# Substitutions in a minibinder against a death-on-curing family toxin

The binder covered a largely helical surface of its target, a type II toxin-antitoxin system death-on-curing family toxin from Bacteroidota. Nonpolar side chains made up much of this surface, accompanied by charged residues and adjoining loops.

Target sequence: MEYLTKKDIILINQMTIKQHGGNFVPPFNFLNESTVDYLIEAVGGELFGTPVYPKISDKAGLYMFNIISGHAFQDGNKRTGLEVVLLFLKLNDSILK

Starting binder, 85 residues in three helices: DEEEEEEEEEIQERILQNEKARAFLLERVDEAVYEVEEESKKRKKKGASEEEIELFAEAKFAKAVVEMWEEAVEMVKEEEEEEEQ

Structure prediction before any mutation:
């Protein structure tokens, strides 16, 4: 399973702001940096050797929830959330089911 | 199964490079966000805990990702059929 890094998520937000516009507050446009830190730790997490988010769709939902509903960035959260999930699916060659 | 895997990769790549499909996916994200926000407000007013609301929202997004991806696959396949006429 290939996971996105915090740097990947930062870069995706920067690219979507550059392409589509929006507010950008240096250095990394975070509004709630802690929700991204949590996301990175939680998405691949296990409890007693059992994945907490076992399916690819469960992991994708966590990426979207934390980026969008968690208000990770000052702007561009919806586009960032979508692009993060699209990249995640591509990295894992996944057809969702 | 190398043949099936290659077809899946081609469909995935067509979705990622198809502007109509990408716009559709973003619209579906916007709809899912609205539904999550509205239902979360209702559940909060009815006394649901923050943990219960978060679990609901995570599951709602997971389901939305599956559904919107399936629809994008259908969109790309329909475009392919029209091109072959």
């Amino acid at each position: 399973m290939e996971y996105l890094t915090k740097k990947d998520i930062i870069l995706i937000n920067q690219m979507t702001i550059k392409q589509h516009g929006g507010n950008f507050v240096p250095p990394f446009n975070f509004l709630n940096e802690s929700t991204v830190d949590y996301l990175i730790e939680a998405v691949g997490g296990e409890l007693f050797g059992t994945p907490v988010y076992p399916k690819i769709s469960d992991k994708a939902g966590l990426y979207m929830f934390n980026i969008i509903s968690g208000h990770a960035f000052q702007d561009g959260n919806k586009r960032t959330g979508l692009e993060v999930v699209l990249l995640f699916l591509k990295l894992n060659d996944s057809i969702l089911k | 199964d190398e043949e099936e895997e290659e077809e899946e990769e081609e469909i995935q790549e067509r979705i990622l490079q198809n502007e109509k499909a990408r716009a559709f996916l973003l619209e579906r994200v916007d709809e899912a966000v609205y539904e999550v926000e509205e239902e979360s407000k209702k559940r909060k007013k009815k006394g649901a805990s923050e943990e219960e609301i978060e679990l609901f929202a995570e599951a709602k997004f997971a389901k939305a990702v599956v559904e919107m991806w399936e629809e994008a696959v259908e969109m790309v396949k329909e475009e392919e059929e029209e091109e072959e006429q």

All structures and changes in binding were computed, and none was measured. Each design was made from and compared with the reference, meaning the best binder so far, initially the starting sequence. Substitutions always refer to the binder.

## 1. E9H+V29I

Put simply, E9H+V29I was predicted to make the binder hold less tightly. In helix 1, His9 replaced a like-charge approach to target Asp93 with a hydrogen bond, while Ile29 in helix 2 still met target Met64 and Leu82. However, binder Leu25, Val33 and Val65 lost contact with target Leu86, Ile68 and Val85, respectively, which may have outweighed the new bond. Neither substitution was kept.

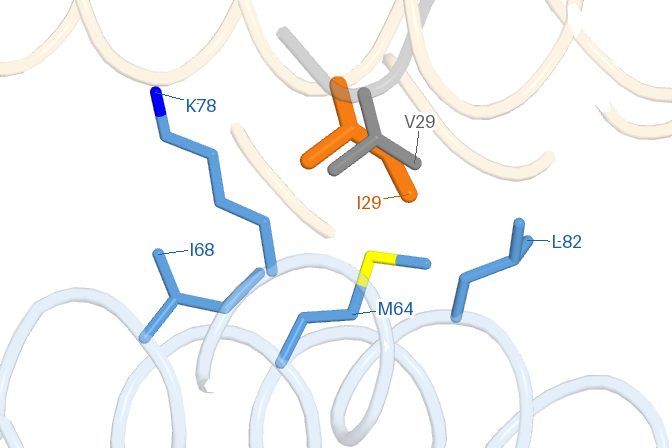
V29I with target Met64, Ile68, Lys78 and Leu82, showing the old side chain in gray, the new in orange and target residues in blue. Throughout, dashed lines are the polar contacts of just the one model drawn; the text goes by what most predictions agree on, which may be fewer bonds.

## 2. V29I

The computed verdict on V29I alone was worsened binding, and it was discarded. Ile29 retained valine's partners, target Met64 and Leu82, but binder Val33 again parted from target Ile68. The extra carbon may have crowded the site and disturbed packing one helical turn away.

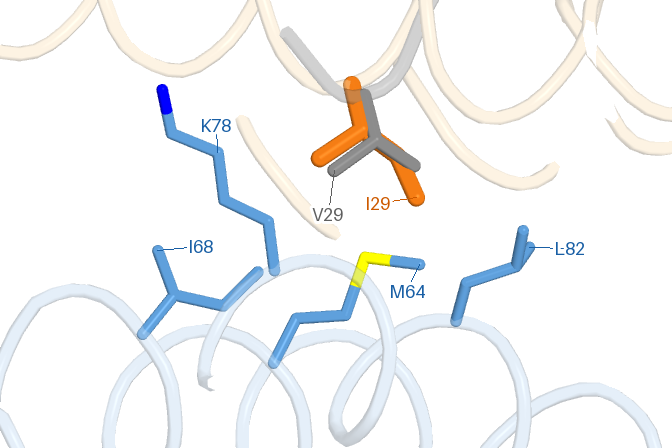
V29I with target Met64, Ile68, Lys78 and Leu82.

## 3. E80M

With E80M in place, predicted binding about matched that of the reference, which stood. Neither glutamate nor methionine made lasting contact with the target from this position late in helix 3.

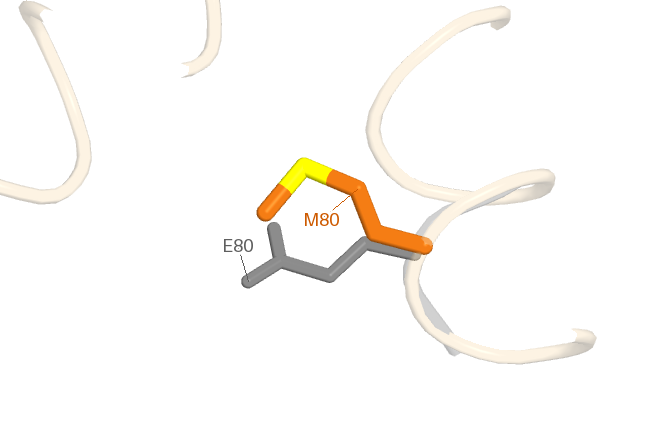
E80M, with no target residue near enough to be drawn.

## 4. F61W

Where F61W was made, modelled affinity climbed, and this design became the reference. In helix 3, Phe61 had rested against target Gly61, Met64 and Phe65. Tryptophan kept these partners, reached target Ile68 and hydrogen-bonded to target Ser69. Its larger ring and NH donor probably suited a nonpolar patch with a polar edge.

Elsewhere, binder Val29 exchanged target Met64 for Lys78, and binder Val65 gained target Leu96. Binder Leu25 and Val33 lost target Leu86 and Ile68, respectively.

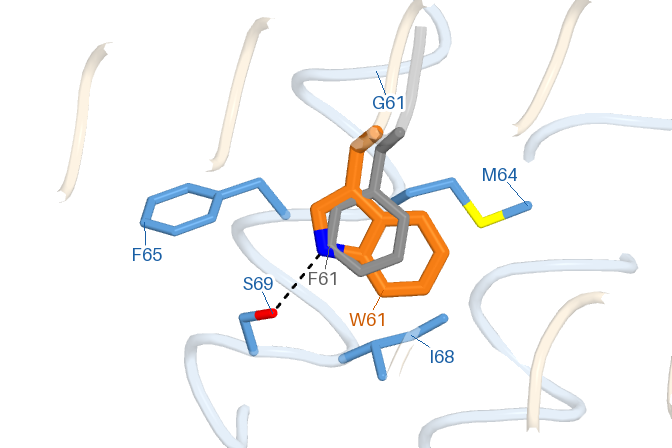
F61W with target Gly61, Met64, Phe65, Ile68 and Ser69.

## 5. E13N+E58I

In a word, the predicted effect of E13N+E58I was neutral, and the pair was dropped. In helix 1, Asn13 replaced a salt bridge to target Lys90 with a hydrogen bond. In helix 3, Ile58 gave up a hydrogen bond to target Tyr53 but still lay against Tyr53, Leu62 and Phe65, suggesting that packing could suffice there.

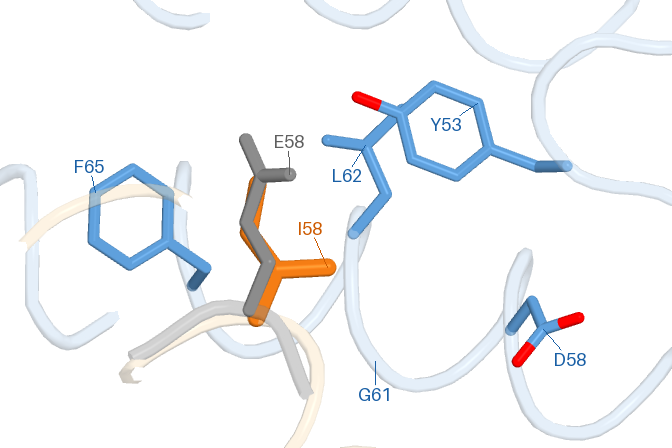
E58I with target Tyr53, Asp58, Gly61, Leu62 and Phe65.

## 6. E8D

E8D, when placed in the reference, left computed binding where it was and was not retained. The shorter acid in helix 1 preserved both glutamate's charge and its contact with target Ile95.

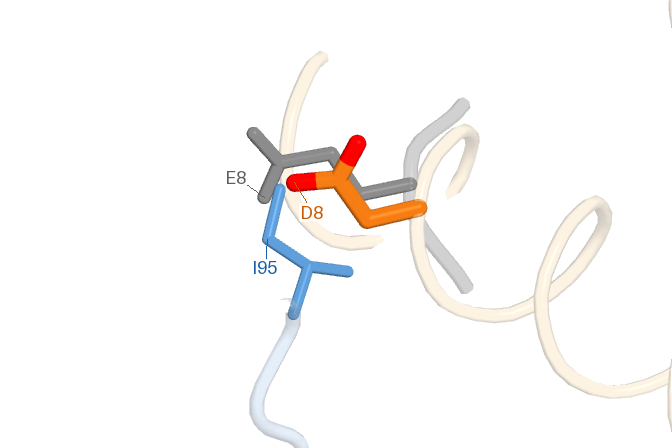
E8D with target Ile95.

## 7. L25K

Put simply, L25K was predicted to make the binder hold far less tightly, and it was rejected. In helix 2, Leu25 had touched target Leu82; lysine touched both Leu82 and Leu86. The binder shifted on the target, and its Gln12 lost hydrogen bonds to the backbone of target Leu89 and Ser94.

Binder Val65 gained target Ala60 and Val85, and binder Glu9 moved away from the like-charged target Asp93, but these changes did not compensate. The cost of placing a charge against leucines plausibly drove the rearrangement.

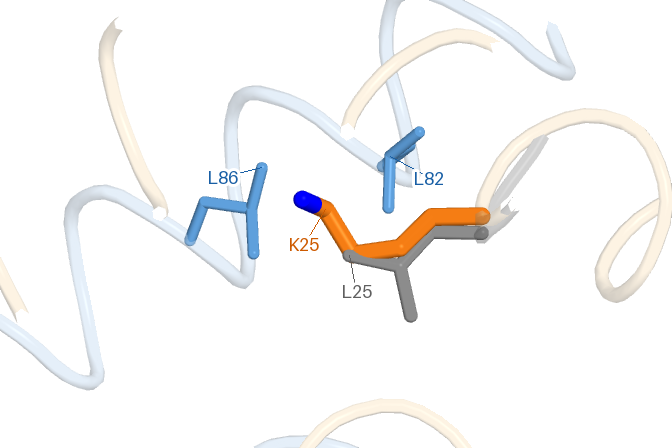
L25K with target Leu82 and Leu86.

## 8. E8D+E54R

The computed verdict on E8D+E54R was steady binding, so the reference remained. Asp8 still met target Ile95, and Arg54 in helix 3 lay against target Phe65 as glutamate had. Tolerance of the charge reversal suggested that this contact relied on the side chain's hydrocarbon stem.

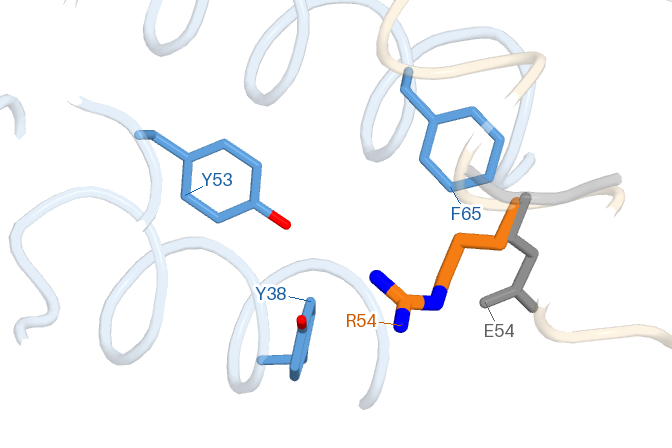
E54R with target Tyr38, Tyr53 and Phe65.

## 9. Q12M+W69M

With Q12M+W69M in place, predicted binding was stronger than for the reference, and both substitutions were carried forward alongside F61W. In helix 1, Gln12 had hydrogen-bonded to the backbone of target Leu89 and Ser94; methionine instead nestled among target Leu86, Leu89, Lys90 and Ile95. In helix 3, Met69 kept tryptophan's contacts with target Leu86, Leu89 and Leu96. Binder Leu25 regained target Leu86, and binder Val73 reached target Ile95.

Two flexible, nonpolar side chains may have fitted this leucine-rich patch better, but neither was tested alone, so the credit belonged to the pair.

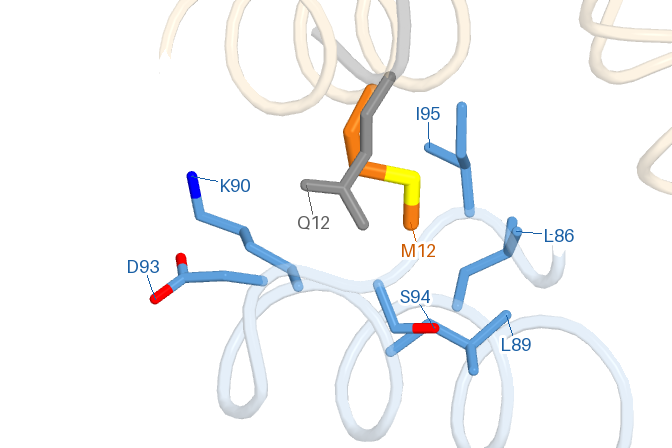
Q12M with target Leu86, Leu89, Lys90, Asp93, Ser94 and Ile95.

## 10. E8D+E58I

In a word, E8D+E58I was neutral for modelled binding, and it was set aside. Asp8 preserved the contacts that Glu8 now made, touching target Ile95 and forming a salt bridge with target Lys97. Ile58 again lost the hydrogen bond to target Tyr53 while maintaining the surrounding packing.

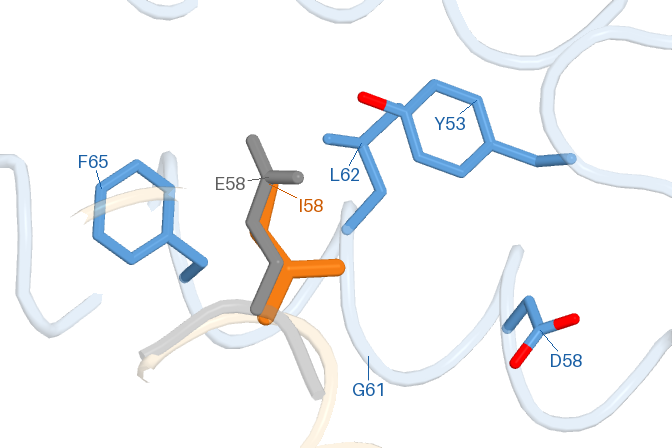
E58I with target Tyr53, Asp58, Gly61, Leu62 and Phe65.

## 11. L25Q+E54Q

L25Q+E54Q, when introduced into the reference, left predicted binding essentially unchanged and was not adopted. Gln25 kept target Leu82 but lost Leu86, while Gln54 stayed against target Phe65. Binder Leu26 and Val33 lost target Lys78, and binder Val29 lost target Leu82, whereas binder Val65 gained target Ala60 and Val85. The contrast with L25K suggested that position 25 accommodated a neutral polar group more readily than a positive charge.

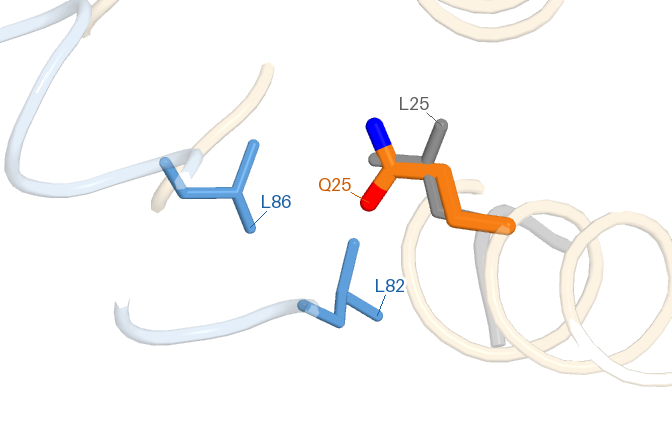
L25Q with target Leu82 and Leu86.

## 12. V33T+V73S

Put simply, V33T+V73S was expected to leave the binder holding about as before, and neither was kept. In helix 2, Thr33 retained target Lys78 and added Ile68. In helix 3, the smaller Ser73 only grazed target Ile95, against which valine had packed.

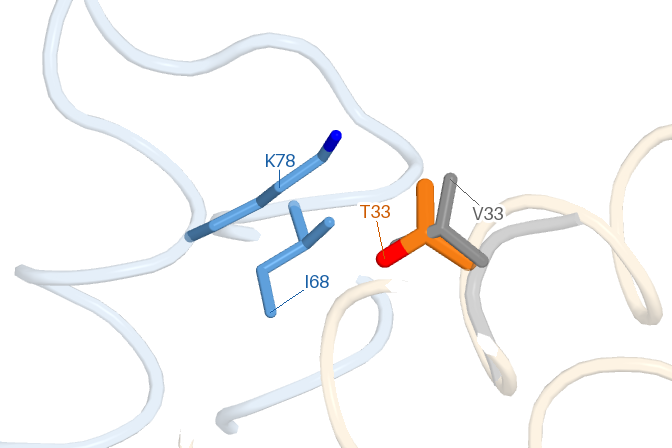
V33T with target Ile68 and Lys78.

## 13. V33T+E54Q

The modelled verdict on V33T+E54Q was steady binding, leaving the reference in place. Thr33 again added target Ile68 to its contact with Lys78. Gln54 preserved the contact with target Phe65, another sign that this position needed no charge.

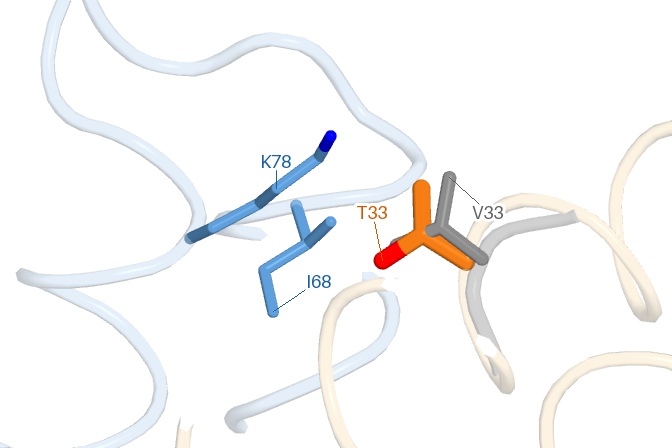
V33T with target Ile68 and Lys78.

## 14. V33T

With V33T alone, predicted binding was about the same as for the reference, which was retained. Threonine, close to valine in shape, touched target Ile68 as well as Lys78 without evident benefit. It was therefore unlikely to have masked a substantial cost of V73S or E54Q.

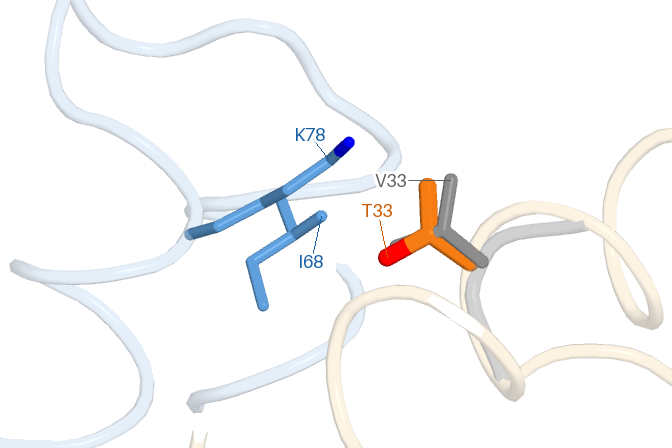
V33T with target Ile68 and Lys78.

## 15. E4D+V73I

Where E4D+V73I was made, computed affinity was preserved, and the reference stood. Shortening Glu4 in helix 1 removed its salt bridge to target Lys97, while Ile73 met target Ile95 as valine had. That bridge may have mattered little because binder Glu8 also paired with the same lysine.

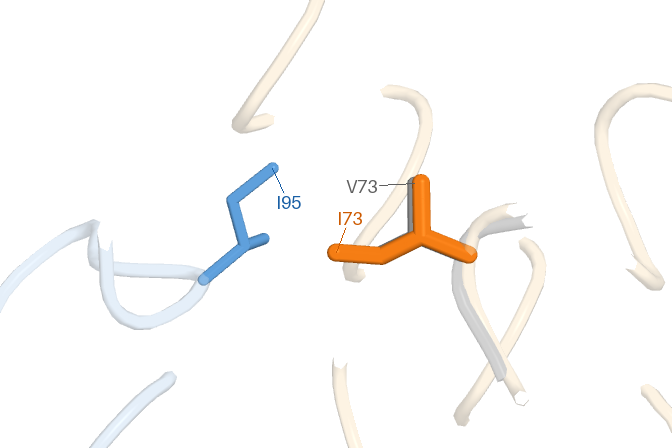
V73I with target Ile95.

## 16. E8A+L26V

In a word, the prediction for E8A+L26V was neutral, and the pair was dropped. Ala8 kept target Ile95 but lost both packing and the salt bridge with target Lys97. In helix 2, Val26 retained target Arg79 but no longer reached Lys78 or Leu82. The lost contacts appeared dispensable in this setting.

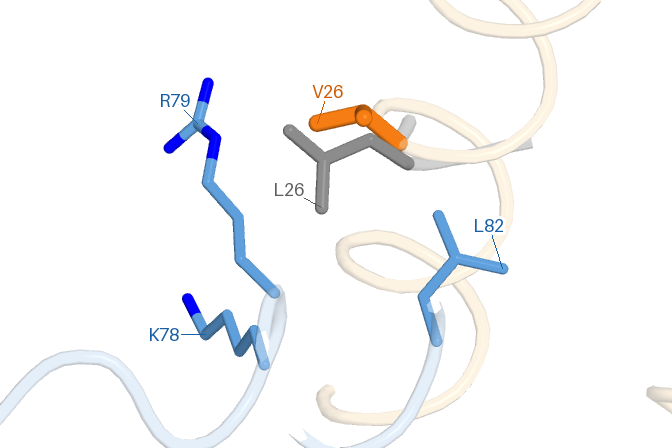
L26V with target Lys78, Arg79 and Leu82.

## 17. L26V+V33Y

L26V+V33Y, when placed in the reference, left expected binding where it was and was not adopted. Val26 again touched only target Arg79. The larger Tyr33 reached target Ile68 and His71 in addition to Lys78, and binder Val66 gained target Leu96. The contacts did not explain why this added packing brought no gain.

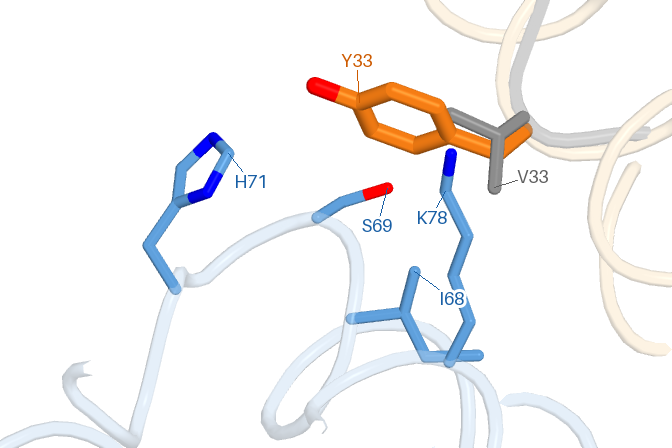
V33Y with target Ile68, Ser69, His71 and Lys78.

## The best design and what the predictions favored

The best design carried Q12M+F61W+W69M. It was predicted to bind better than the starting binder, and its interface was modelled with confidence.

Final sequence: DEEEEEEEEEIMERILQNEKARAFLLERVDEAVYEVEEESKKRKKKGASEEEIELFAEAKWAKAVVEMMEEAVEMVKEEEEEEEQ

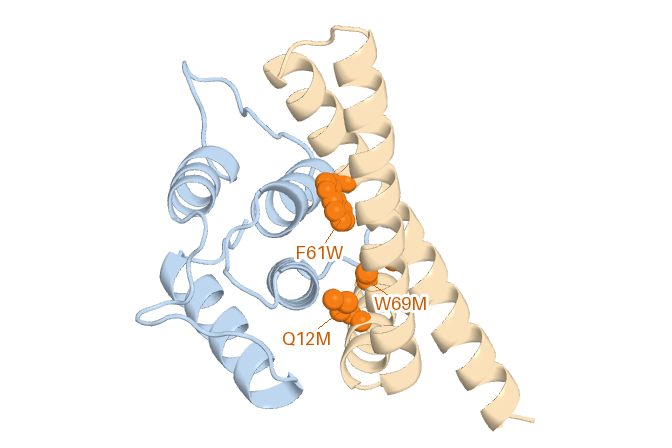
The final complex, with the target pale blue, the binder pale orange and the side chains introduced by Q12M+F61W+W69M as orange spheres.

The predictions favored close packing on two nonpolar patches. At target Met64, Phe65 and Ile68, they preferred tryptophan at binder position 61, a broad ring that could also hydrogen-bond to target Ser69. Around target Leu86, Leu89, Ile95 and Leu96, they preferred methionines at binder positions 12 and 69, taken together. Binder Leu25 and Val29 covered target Leu82, and the substitutions to avoid lay here: isoleucine at 29 and, above all, lysine at 25.

Binder Arg22 and Asp30 formed salt bridges with target Glu83 and Lys78, respectively, but were never varied. Binder positions 4, 8, 13, 26, 33, 54, 58, 73 and 80 tolerated the substitutions tried, often in pairs, with no predicted gain in binding.